User: The site on translation initiation factor IF-2, from a marine sediment metagenome, is mostly beta strands, with exposed aromatic rings among charged side chains. How does a nanobody cover the greasy parts while satisfying the polar ones?

Target: MGIRHYNIIYNLVDDVDKALKGMLEPSYVEVIDGRAEVRAIFSAGRKEKAAGVHVTEGKATRGVSTRLRRGEQVVVESVVSSLRRFKDNVKEVSAGYECGVVIEDFNEFQVGDILEFFRREKAS

Starting nanobody: QVKLQQSGGGLVQPGGSLRLSCAASESIPFGIAMGWYRQAPGNQRELVATIYYSGITDYADSVKGRFTISRDNAKNTVYLQMNNLEPGDTAVYYCNLLKVVTFYDPEEYWGQGTQVTVSS

Predicted starting complex, target first:
């Protein structure tokens, strides 16, 4: 009766626990916050460019992920690094308004490009 | 160099109406906002109304429902229709234009100013 607990029993309990935790790990979905159309291209520094955009749906938000579409092609996915209305640095811009957008490490905007602004959220 | 030429204004009784005009010297590309500010003696200049290139408009709370900003693109002109005027609307009204030139350095232009006086 002085039986120590077998490694098999502890290993089985641990394996079941890991499987349950794996089943409960969150998955993520993209949530589209808004869209904007590039209408102009502005200088944003020595070699940097900003897109002058009209926000067509939802909102543009500083610091969220963005996807640039050119026709059916996705040209880049990155992050909105700066968002301005004239002289004001802003957090977000609603549909109907215009703003300037700088995308992290991307400068090759063309008029007619579509920006999608999105976040990843935990699926329930 | 954009120049803004204002017209309109004057003396009116409470409840009256006036229409202000502001003509820009050239057509204005994407990235503009035009609007009206006002300044009464001893006060700071305050925003009254703005119209953006897209046509969307914004108003100060004090003028909502009484003032309407509009634009005629063929004439490069904005208008401020001011209805149901009150003595508190007495001020010099300034046309303003903001134009994006670079992402960090917009240009700002002002009209010469137009007096509006509302008195009984």
């Amino acid at each position: 009766m002085g039986i120590r607990h077998y490694n098999i029993i502890y290993n089985l309990v641990d394996d079941v626990d890991k499987a349950l935790k794996g089943m409960l790990e969150p998955s993520y979905v993209e949530v589209i916050d808004g869209r904007a159309e590039v209408r102009a291209i502005f200088s944003a520094g020595r070699k940097e460019k900003a897109a002058g955009v009209h926000v067509t749906e939802g909102k543009a938000t500083r610091g969220v992920s963005t996807r640039l579409r050119r026709g059916e092609q996705v040209v880049v996915e990155s992050v909105v690094s700066s968002l301005r209305r004239f002289k004001d640095n802003v957090k977000e811009v609603s549909a109907g308004y215009e703003c300037g957008v700088v995308i992290e490490d991307f400068n090759e905007f063309q008029v007619g490009d579509i920006l999608e602004f999105f976040r990843r959220e935990k699926a329930s | 160099q954009v120049k803004l030429q204002q017209s309109g204004g004057g003396l009116v009784q409470p409840g009256g109406s006036l229409r202000l005009s502001c003509a820009a010297s050239e057509s204005i590309p994407f990235g503009i906002a035009m609007g009206w500010y006002r300044q009464a003696p001893g006060n700071q200049r305050e925003l009254v109304a703005t119209i953006y290139y897209s046509g969307i408009t914004d108003y100060a709370d004090s003028v909502k429902g009484r003032f309407t900003i509009s634009r005629d693109n063929a004439k490069n002109t904005v208008y401020l229709q001011m209805n149901n005027l009150e003595p508190g609307d007495t001020a010099v009204y300034y046309c303003n234009l903001l134009k994006v030139v670079t992402f960090y350095d917009p240009e700002e232009y002002w009209g010469q100013g137009t007096q509006v006086t509302v008195s009984s």

Expert: We can compare each step with the parent, the best design so far. All structures and effects come from prediction, not measurement, and real binding may differ. Numbering runs sequentially along each chain, not by an antibody scheme.

User: Binder Phe30, in CDR1, rests against target Arg39, Ala40, Phe42, Gly52, Val53 and Glu98. Any binding benefit from Phe30→Gly?

Expert: None, it's a large predicted liability. No reliable binding position emerges, probably because glycine leaves the ring's hollow empty.

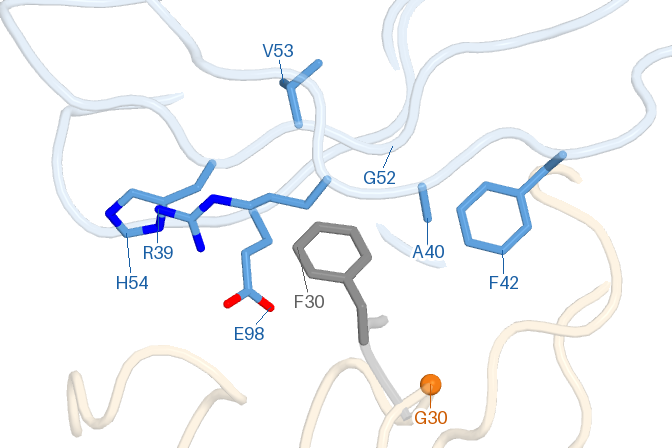
Phe30→Gly overlaid on the parent's pose near target Arg39, Phe42 and Glu98, with the old side chain gray, the new orange and the target blue. Dashes in these pictures mark polar contacts in a single prediction; the description keeps to bonds found in a majority of the models.

User: Thr102, in CDR3, touches target Ser43. How does Thr102→Ser affect binding strength?

Expert: Predicted strength is about the same, so the parent stays. Serine keeps the contact, suggesting that threonine's methyl adds little.

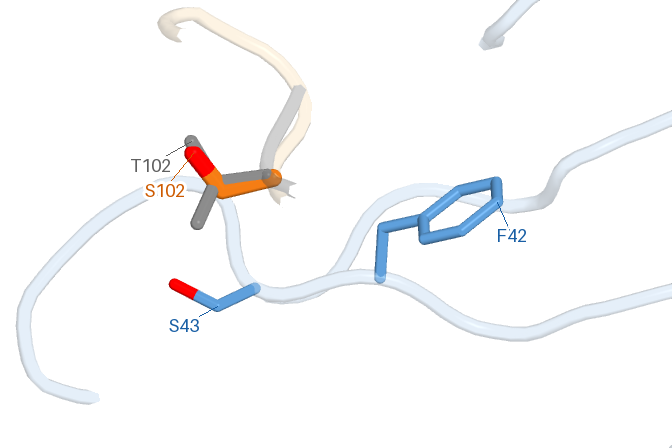
Thr102→Ser beside target Phe42 and Ser43.

User: Ser54 in CDR2 hydrogen-bonds to target Gly96 and Glu98. In CDR3, Leu98, Val100 and Pro106 surround target Phe86, with the valine also reaching Phe42 and the proline Lys87. Could Ser54→Ala + Leu98→Lys + Val100→Ala + Pro106→Glu tighten the hold?

Expert: Yes, the modelled hold is tighter, and all four swaps carry forward. Glu106 hydrogen-bonds to target Lys87's backbone, and binder Phe103 gains target Val101. These gains may outweigh the lost Gly96 bond and reduced Phe86 packing, though no swap is isolated.

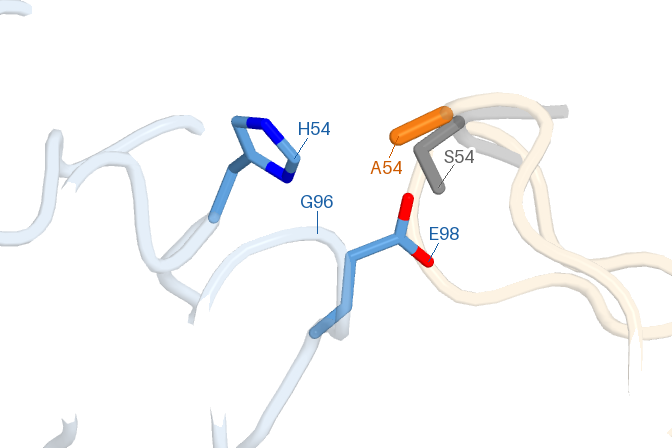
Ser54→Ala near target His54, Gly96 and Glu98.

User: Ile56 and Asp58 meet target Tyr97, and Lys99 grazes target Phe86. Phe103 nestles among target Ala44, Ala50, Ser82, Arg84 and Gly100 to Val102. Any benefit from Ile56→Leu + Asp58→Glu + Lys99→Arg + Phe103→Trp?

Expert: None, predicted binding is far worse. Tryptophan stays in the pocket and adds target Leu83, but Leu56 misses target Gly96, Glu58 keeps only its hydrogen bond, and Tyr104 leaves target Arg84. Crowding is possible, but the cause is unclear.

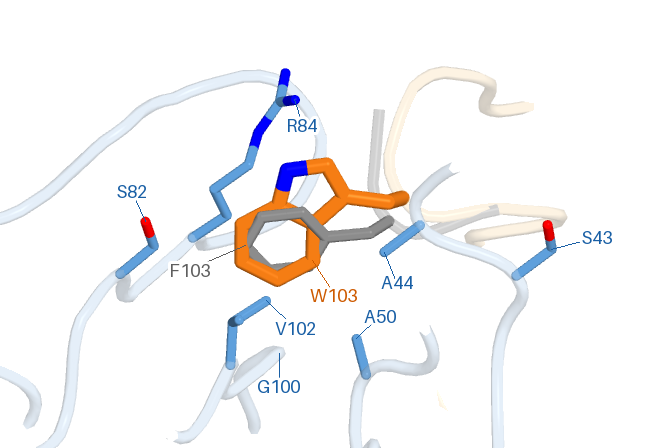
Phe103→Trp among target Ala44, Ala50, Arg84 and Val102.

User: Tyr52, in CDR2, leans on target Tyr97, and Thr102 on target Ser43. What does Tyr52→Gly + Thr102→Leu do to binding strength?

Expert: It falls sharply in the prediction, with no dependable pose. Losing the ring, adding bulk at 102, or both could be responsible.

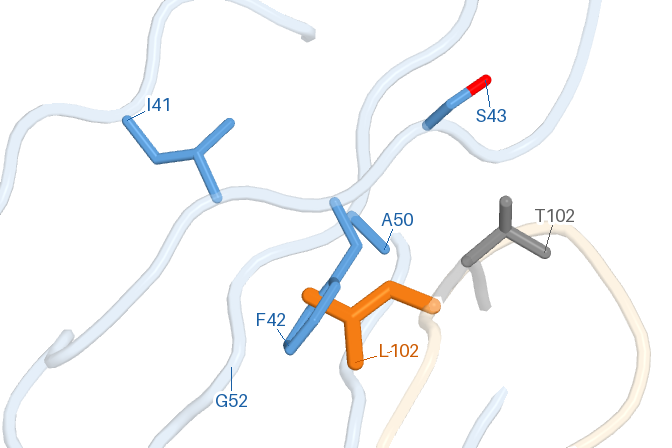
Thr102→Leu overlaid on the parent's pose near target Phe42, Ser43 and Ala50.

User: Asp58 hydrogen-bonds to target Tyr97, and Thr102 still meets target Ser43. Could Asp58→Tyr + Thr102→Ser give a tighter hold?

Expert: No, a looser one is expected. Tyr58 finds no lasting partner, and Ser102 only skims the target. Since the serine alone is neutral earlier, the lost Tyr97 bond is the likelier cause.

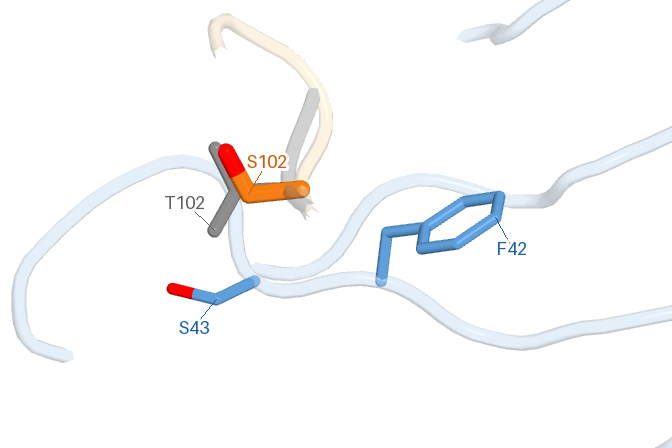
Thr102→Ser with target Phe42 and Ser43.

User: Ile56 lies against target Gly96 and Tyr97. Any benefit from Ile56→Ala?

Expert: Yes, a predicted benefit, and this becomes the parent. Alanine keeps only the Tyr97 contact, so the contacts don't explain the gain. Perhaps a smaller group lets CDR2 settle more easily.

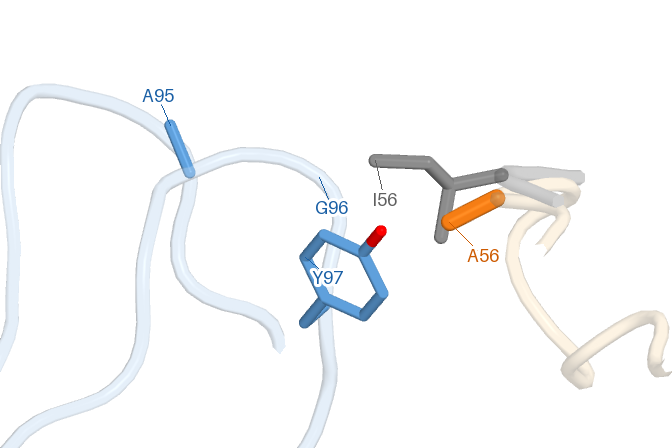
Ile56→Ala beside target Ala95, Gly96 and Tyr97.

User: Tyr53 touches target Glu98, Ala56 target Tyr97, and Tyr104 target Ala44 and Arg84, beside Phe103's pocket. What is the impact of Tyr53→Asn + Ala56→Thr + Phe103→Leu + Tyr104→His?

Expert: Computed binding strength drops steeply. Asn53, Thr56 and His104 all add hydrogen bonds, but Leu103 loses target Ser82, Val101 and Val102. Surface hydrogen bonds compete with water and may not repay an underfilled pocket.

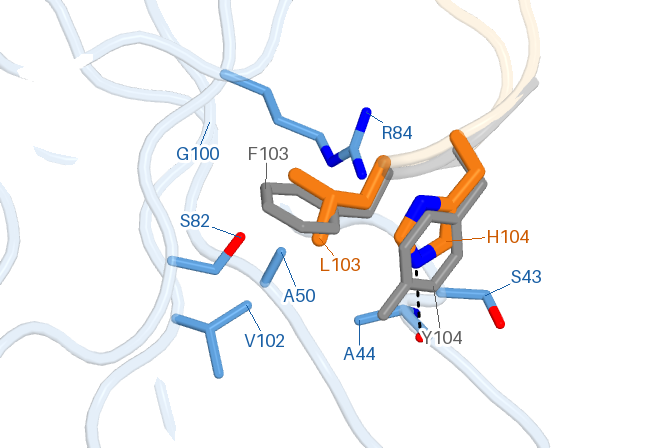
Phe103→Leu + Tyr104→His near target Ala44, Ser82, Arg84 and Val102.

User: Ala54 contacts target His54 and bonds through its backbone to target Glu98, while Thr102 adjoins target Ser43. Could Ala54→Asn + Thr102→Ser strengthen the grip?

Expert: No, the predicted grip is much looser. Asn54 merely brushes target Arg85, and binder Tyr52 loses target Phe86 and Tyr97. The larger asparagine probably displaces CDR2.

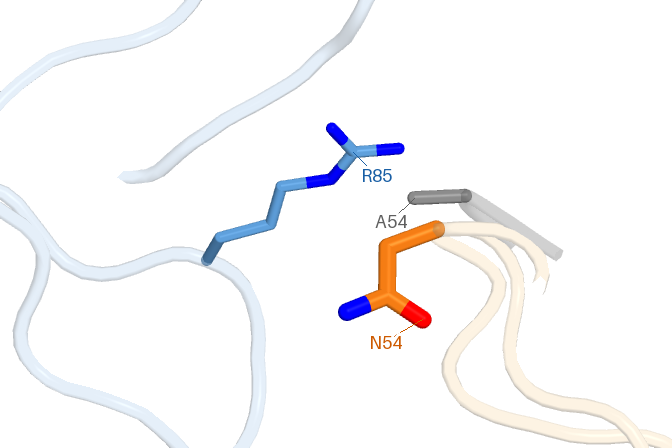
Ala54→Asn near target Arg85, with the parent overlaid on the new pose.

User: Phe30 fills its hollow, and Tyr52 now contacts target Arg85, Phe86 and Tyr97. Ile32 and Thr57 hardly reach the target. Any benefit from Phe30→Met + Ile32→Trp + Tyr52→Glu + Thr57→Val?

Expert: None, it's a severe modelled liability. The binder has no convincing placement, plausibly because two interface rings go at once.

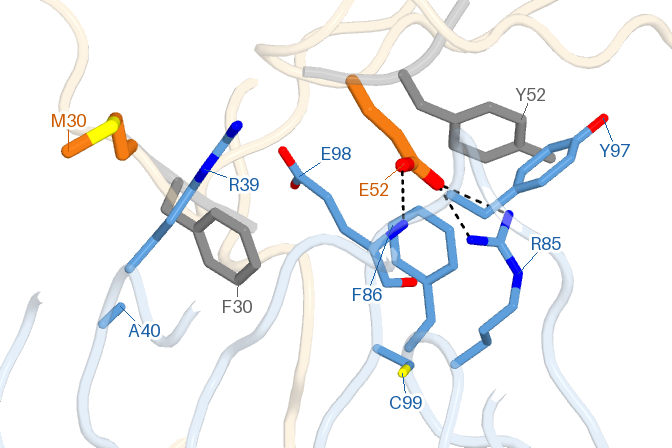
Phe30→Met + Tyr52→Glu near target Arg39, Arg85, Phe86 and Tyr97.

User: Besides filling its pocket, Phe103 makes backbone hydrogen bonds to target Ser43 and Arg84. How does Phe103→Pro affect binding strength?

Expert: Predicted strength decreases greatly. Proline reaches only target Phe42, Ala44 and Ala50, and both bonds vanish. It lacks both an aromatic ring and a backbone NH, which likely explains the loss.

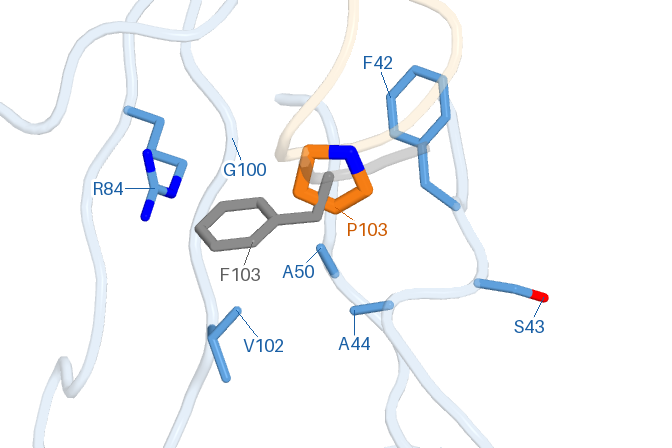
Phe103→Pro among target Phe42, Ser43, Ala44 and Arg84.

User: Lys98 touches target Phe86, Glu106 bonds to target Lys87, Phe103 occupies its pocket, and Glu108 has no steady partner. Could Lys98→Glu + Phe103→Tyr + Glu106→Asp + Glu108→Asp tighten the hold?

Expert: No, the computed hold loosens. Tyr103 bonds to target Gly100's backbone but loses the bonds to target Ser43 and Arg84, and Asp106 disengages. CDR3 may be sitting differently, though no single swap can be blamed.

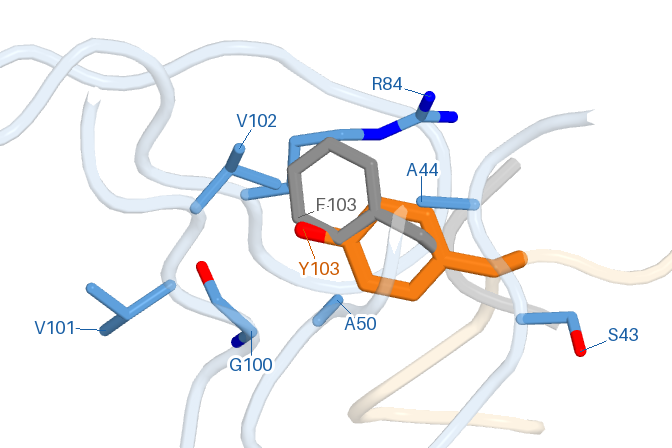
Phe103→Tyr near target Ser43, Arg84 and Gly100.

User: With Tyr53 against target Glu98 and Phe103 in its pocket, is there any benefit from Tyr53→Ser + Phe103→Tyr?

Expert: No predicted benefit or harm, so the parent stays. Ser53 hydrogen-bonds to target Glu98. Tyr103 keeps its backbone bonds and adds bonds to target Ser82, Leu83 and Arg84, so the pocket seems able to accommodate a hydroxyl.

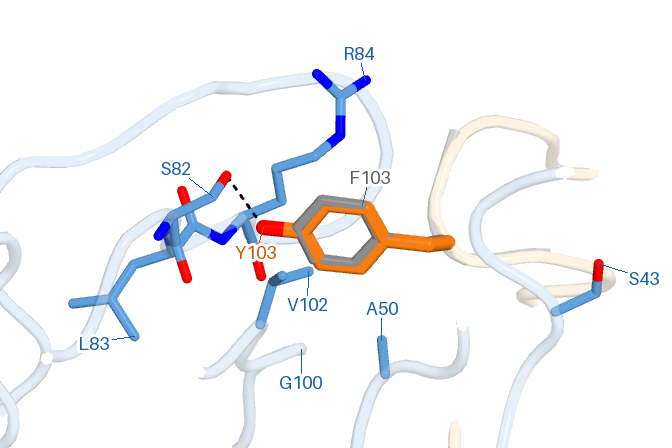
Phe103→Tyr beside target Ser82, Leu83 and Arg84.

User: Tyr52 hydrogen-bonds to target Arg85 and lies against target Phe86 and Tyr97. What is the impact of Tyr52→Pro?

Expert: Expected binding strength plunges. Proline makes no lasting contact, and binder Asp58 and Glu106 lose their hydrogen bonds too. The tyrosine probably helps seat the wider interface, and proline may also distort the loop.

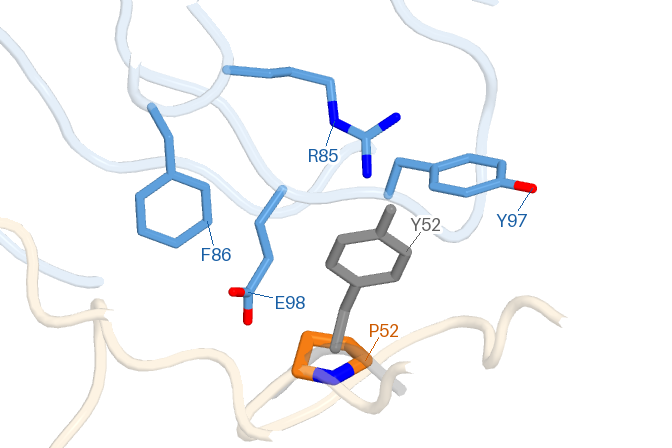
Tyr52→Pro near target Arg85, Phe86 and Tyr97.

User: Phe30, Tyr53 and Ala54 gather around target Glu98, and Glu106 holds target Lys87's backbone. Could Phe30→Tyr + Tyr53→Trp + Ala54→Thr + Glu106→Asp give a tighter hold?

Expert: No, a far looser one is predicted. Asp106 gains a salt bridge to target Lys87, but Tyr30 retains only target Arg39 and Ala40, and Thr54 trades the Glu98 bond for one to target Gly96. Added bulk may keep this cluster from seating.

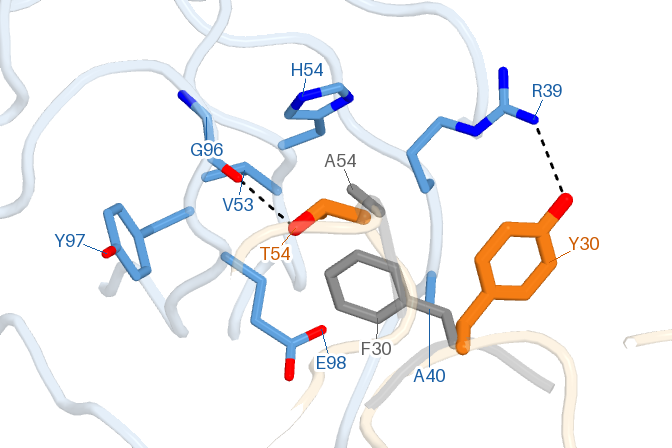
Phe30→Tyr + Ala54→Thr near target Arg39, Ala40, Gly96 and Glu98.

User: Tyr52 sits against target Arg85, Phe86 and Tyr97, and Phe103 reaches target Val102. Any benefit from Tyr52→Lys + Phe103→Leu?

Expert: None, it's a major predicted liability, with no trustworthy pose. Both rings are gone, and lysine may be repelled by target Arg85.

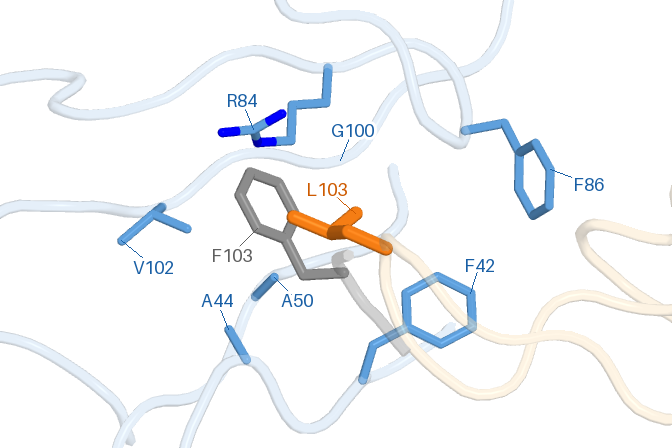
Phe103→Leu among target Ala44, Ala50, Arg84 and Val102.

User: Tyr52 and Asp58 share target Tyr97, Ala100 touches target Phe42 and Phe86, and Tyr104 meets target Ala44 and Arg84. How does Tyr52→Arg + Asp58→Asn + Ala100→Leu + Tyr104→Ala affect binding?

Expert: Modelled strength decreases greatly, and the binder cannot be placed reliably. That fits the other Tyr52 replacements, although any of these swaps could contribute.

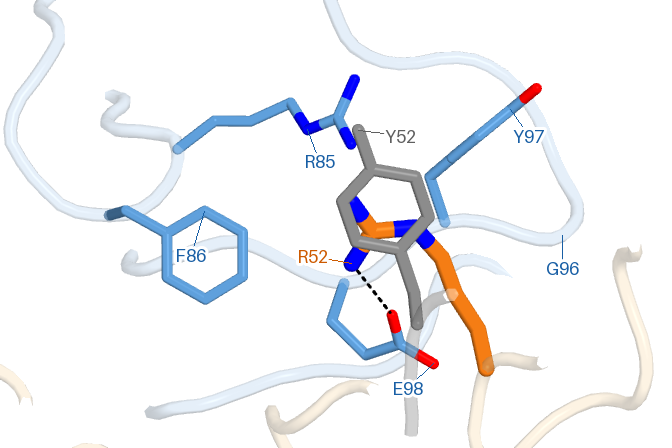
Tyr52→Arg near target Arg85, Phe86 and Tyr97.

User: Neither Pro29 in CDR1 nor Glu108 in CDR3 steadily touches the target. Could Pro29→Thr + Glu108→Asp tighten the hold?

Expert: Yes, the predicted hold is tighter, and both swaps are kept. Neither new residue makes lasting contact, so contacts don't explain it. A change in loop flexibility is one possibility.

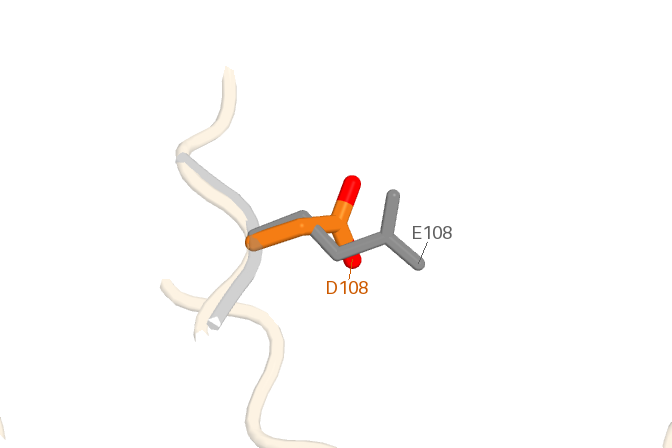
Glu108→Asp, with no target residue close enough to draw.

User: Which design comes out best overall?

Expert: This one, with predicted binding far better than the starting design's: QVKLQQSGGGLVQPGGSLRLSCAASESITFGIAMGWYRQAPGNQRELVATIYYAGATDYADSVKGRFTISRDNAKNTVYLQMNNLEPGDTAVYYCNLKKAVTFYDEEDYWGQGTQVTVSS

It carries Pro29→Thr + Ser54→Ala + Ile56→Ala + Leu98→Lys + Val100→Ala + Pro106→Glu + Glu108→Asp.

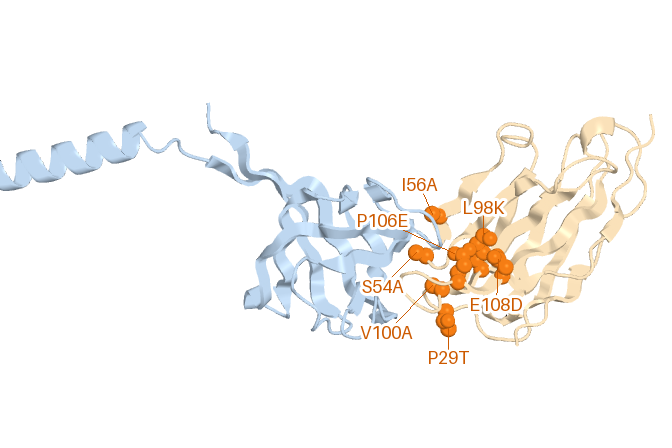
The final complex, with the target pale blue, the binder pale orange and side chains that differ from the start as orange spheres.

User: What does this target want from a binder?

Expert: The predictions favor three aromatic anchors. Phe30 fills the hollow by target Phe42, and Tyr52 spans target Arg85, Phe86 and Tyr97. Phe103 fills the pocket by target Val102 while its backbone bonds to target Ser43 and Arg84. Tyrosine at 103 is tolerated in one combination that keeps those bonds.

Around the anchors, they favor small alanines at binder positions 54 and 56, Asp58 bonding to target Tyr97, and Glu106 reaching target Lys87's backbone, though only Ala56 is tested alone.

They argue against removing an anchor ring, putting proline at 52 or 103, or enlarging Ala54. Leucine and tryptophan at 103 also appear only in much poorer designs, always alongside other swaps. In these models, extra hydrogen bonds or a salt bridge do not rescue a design whose anchors lose their fit.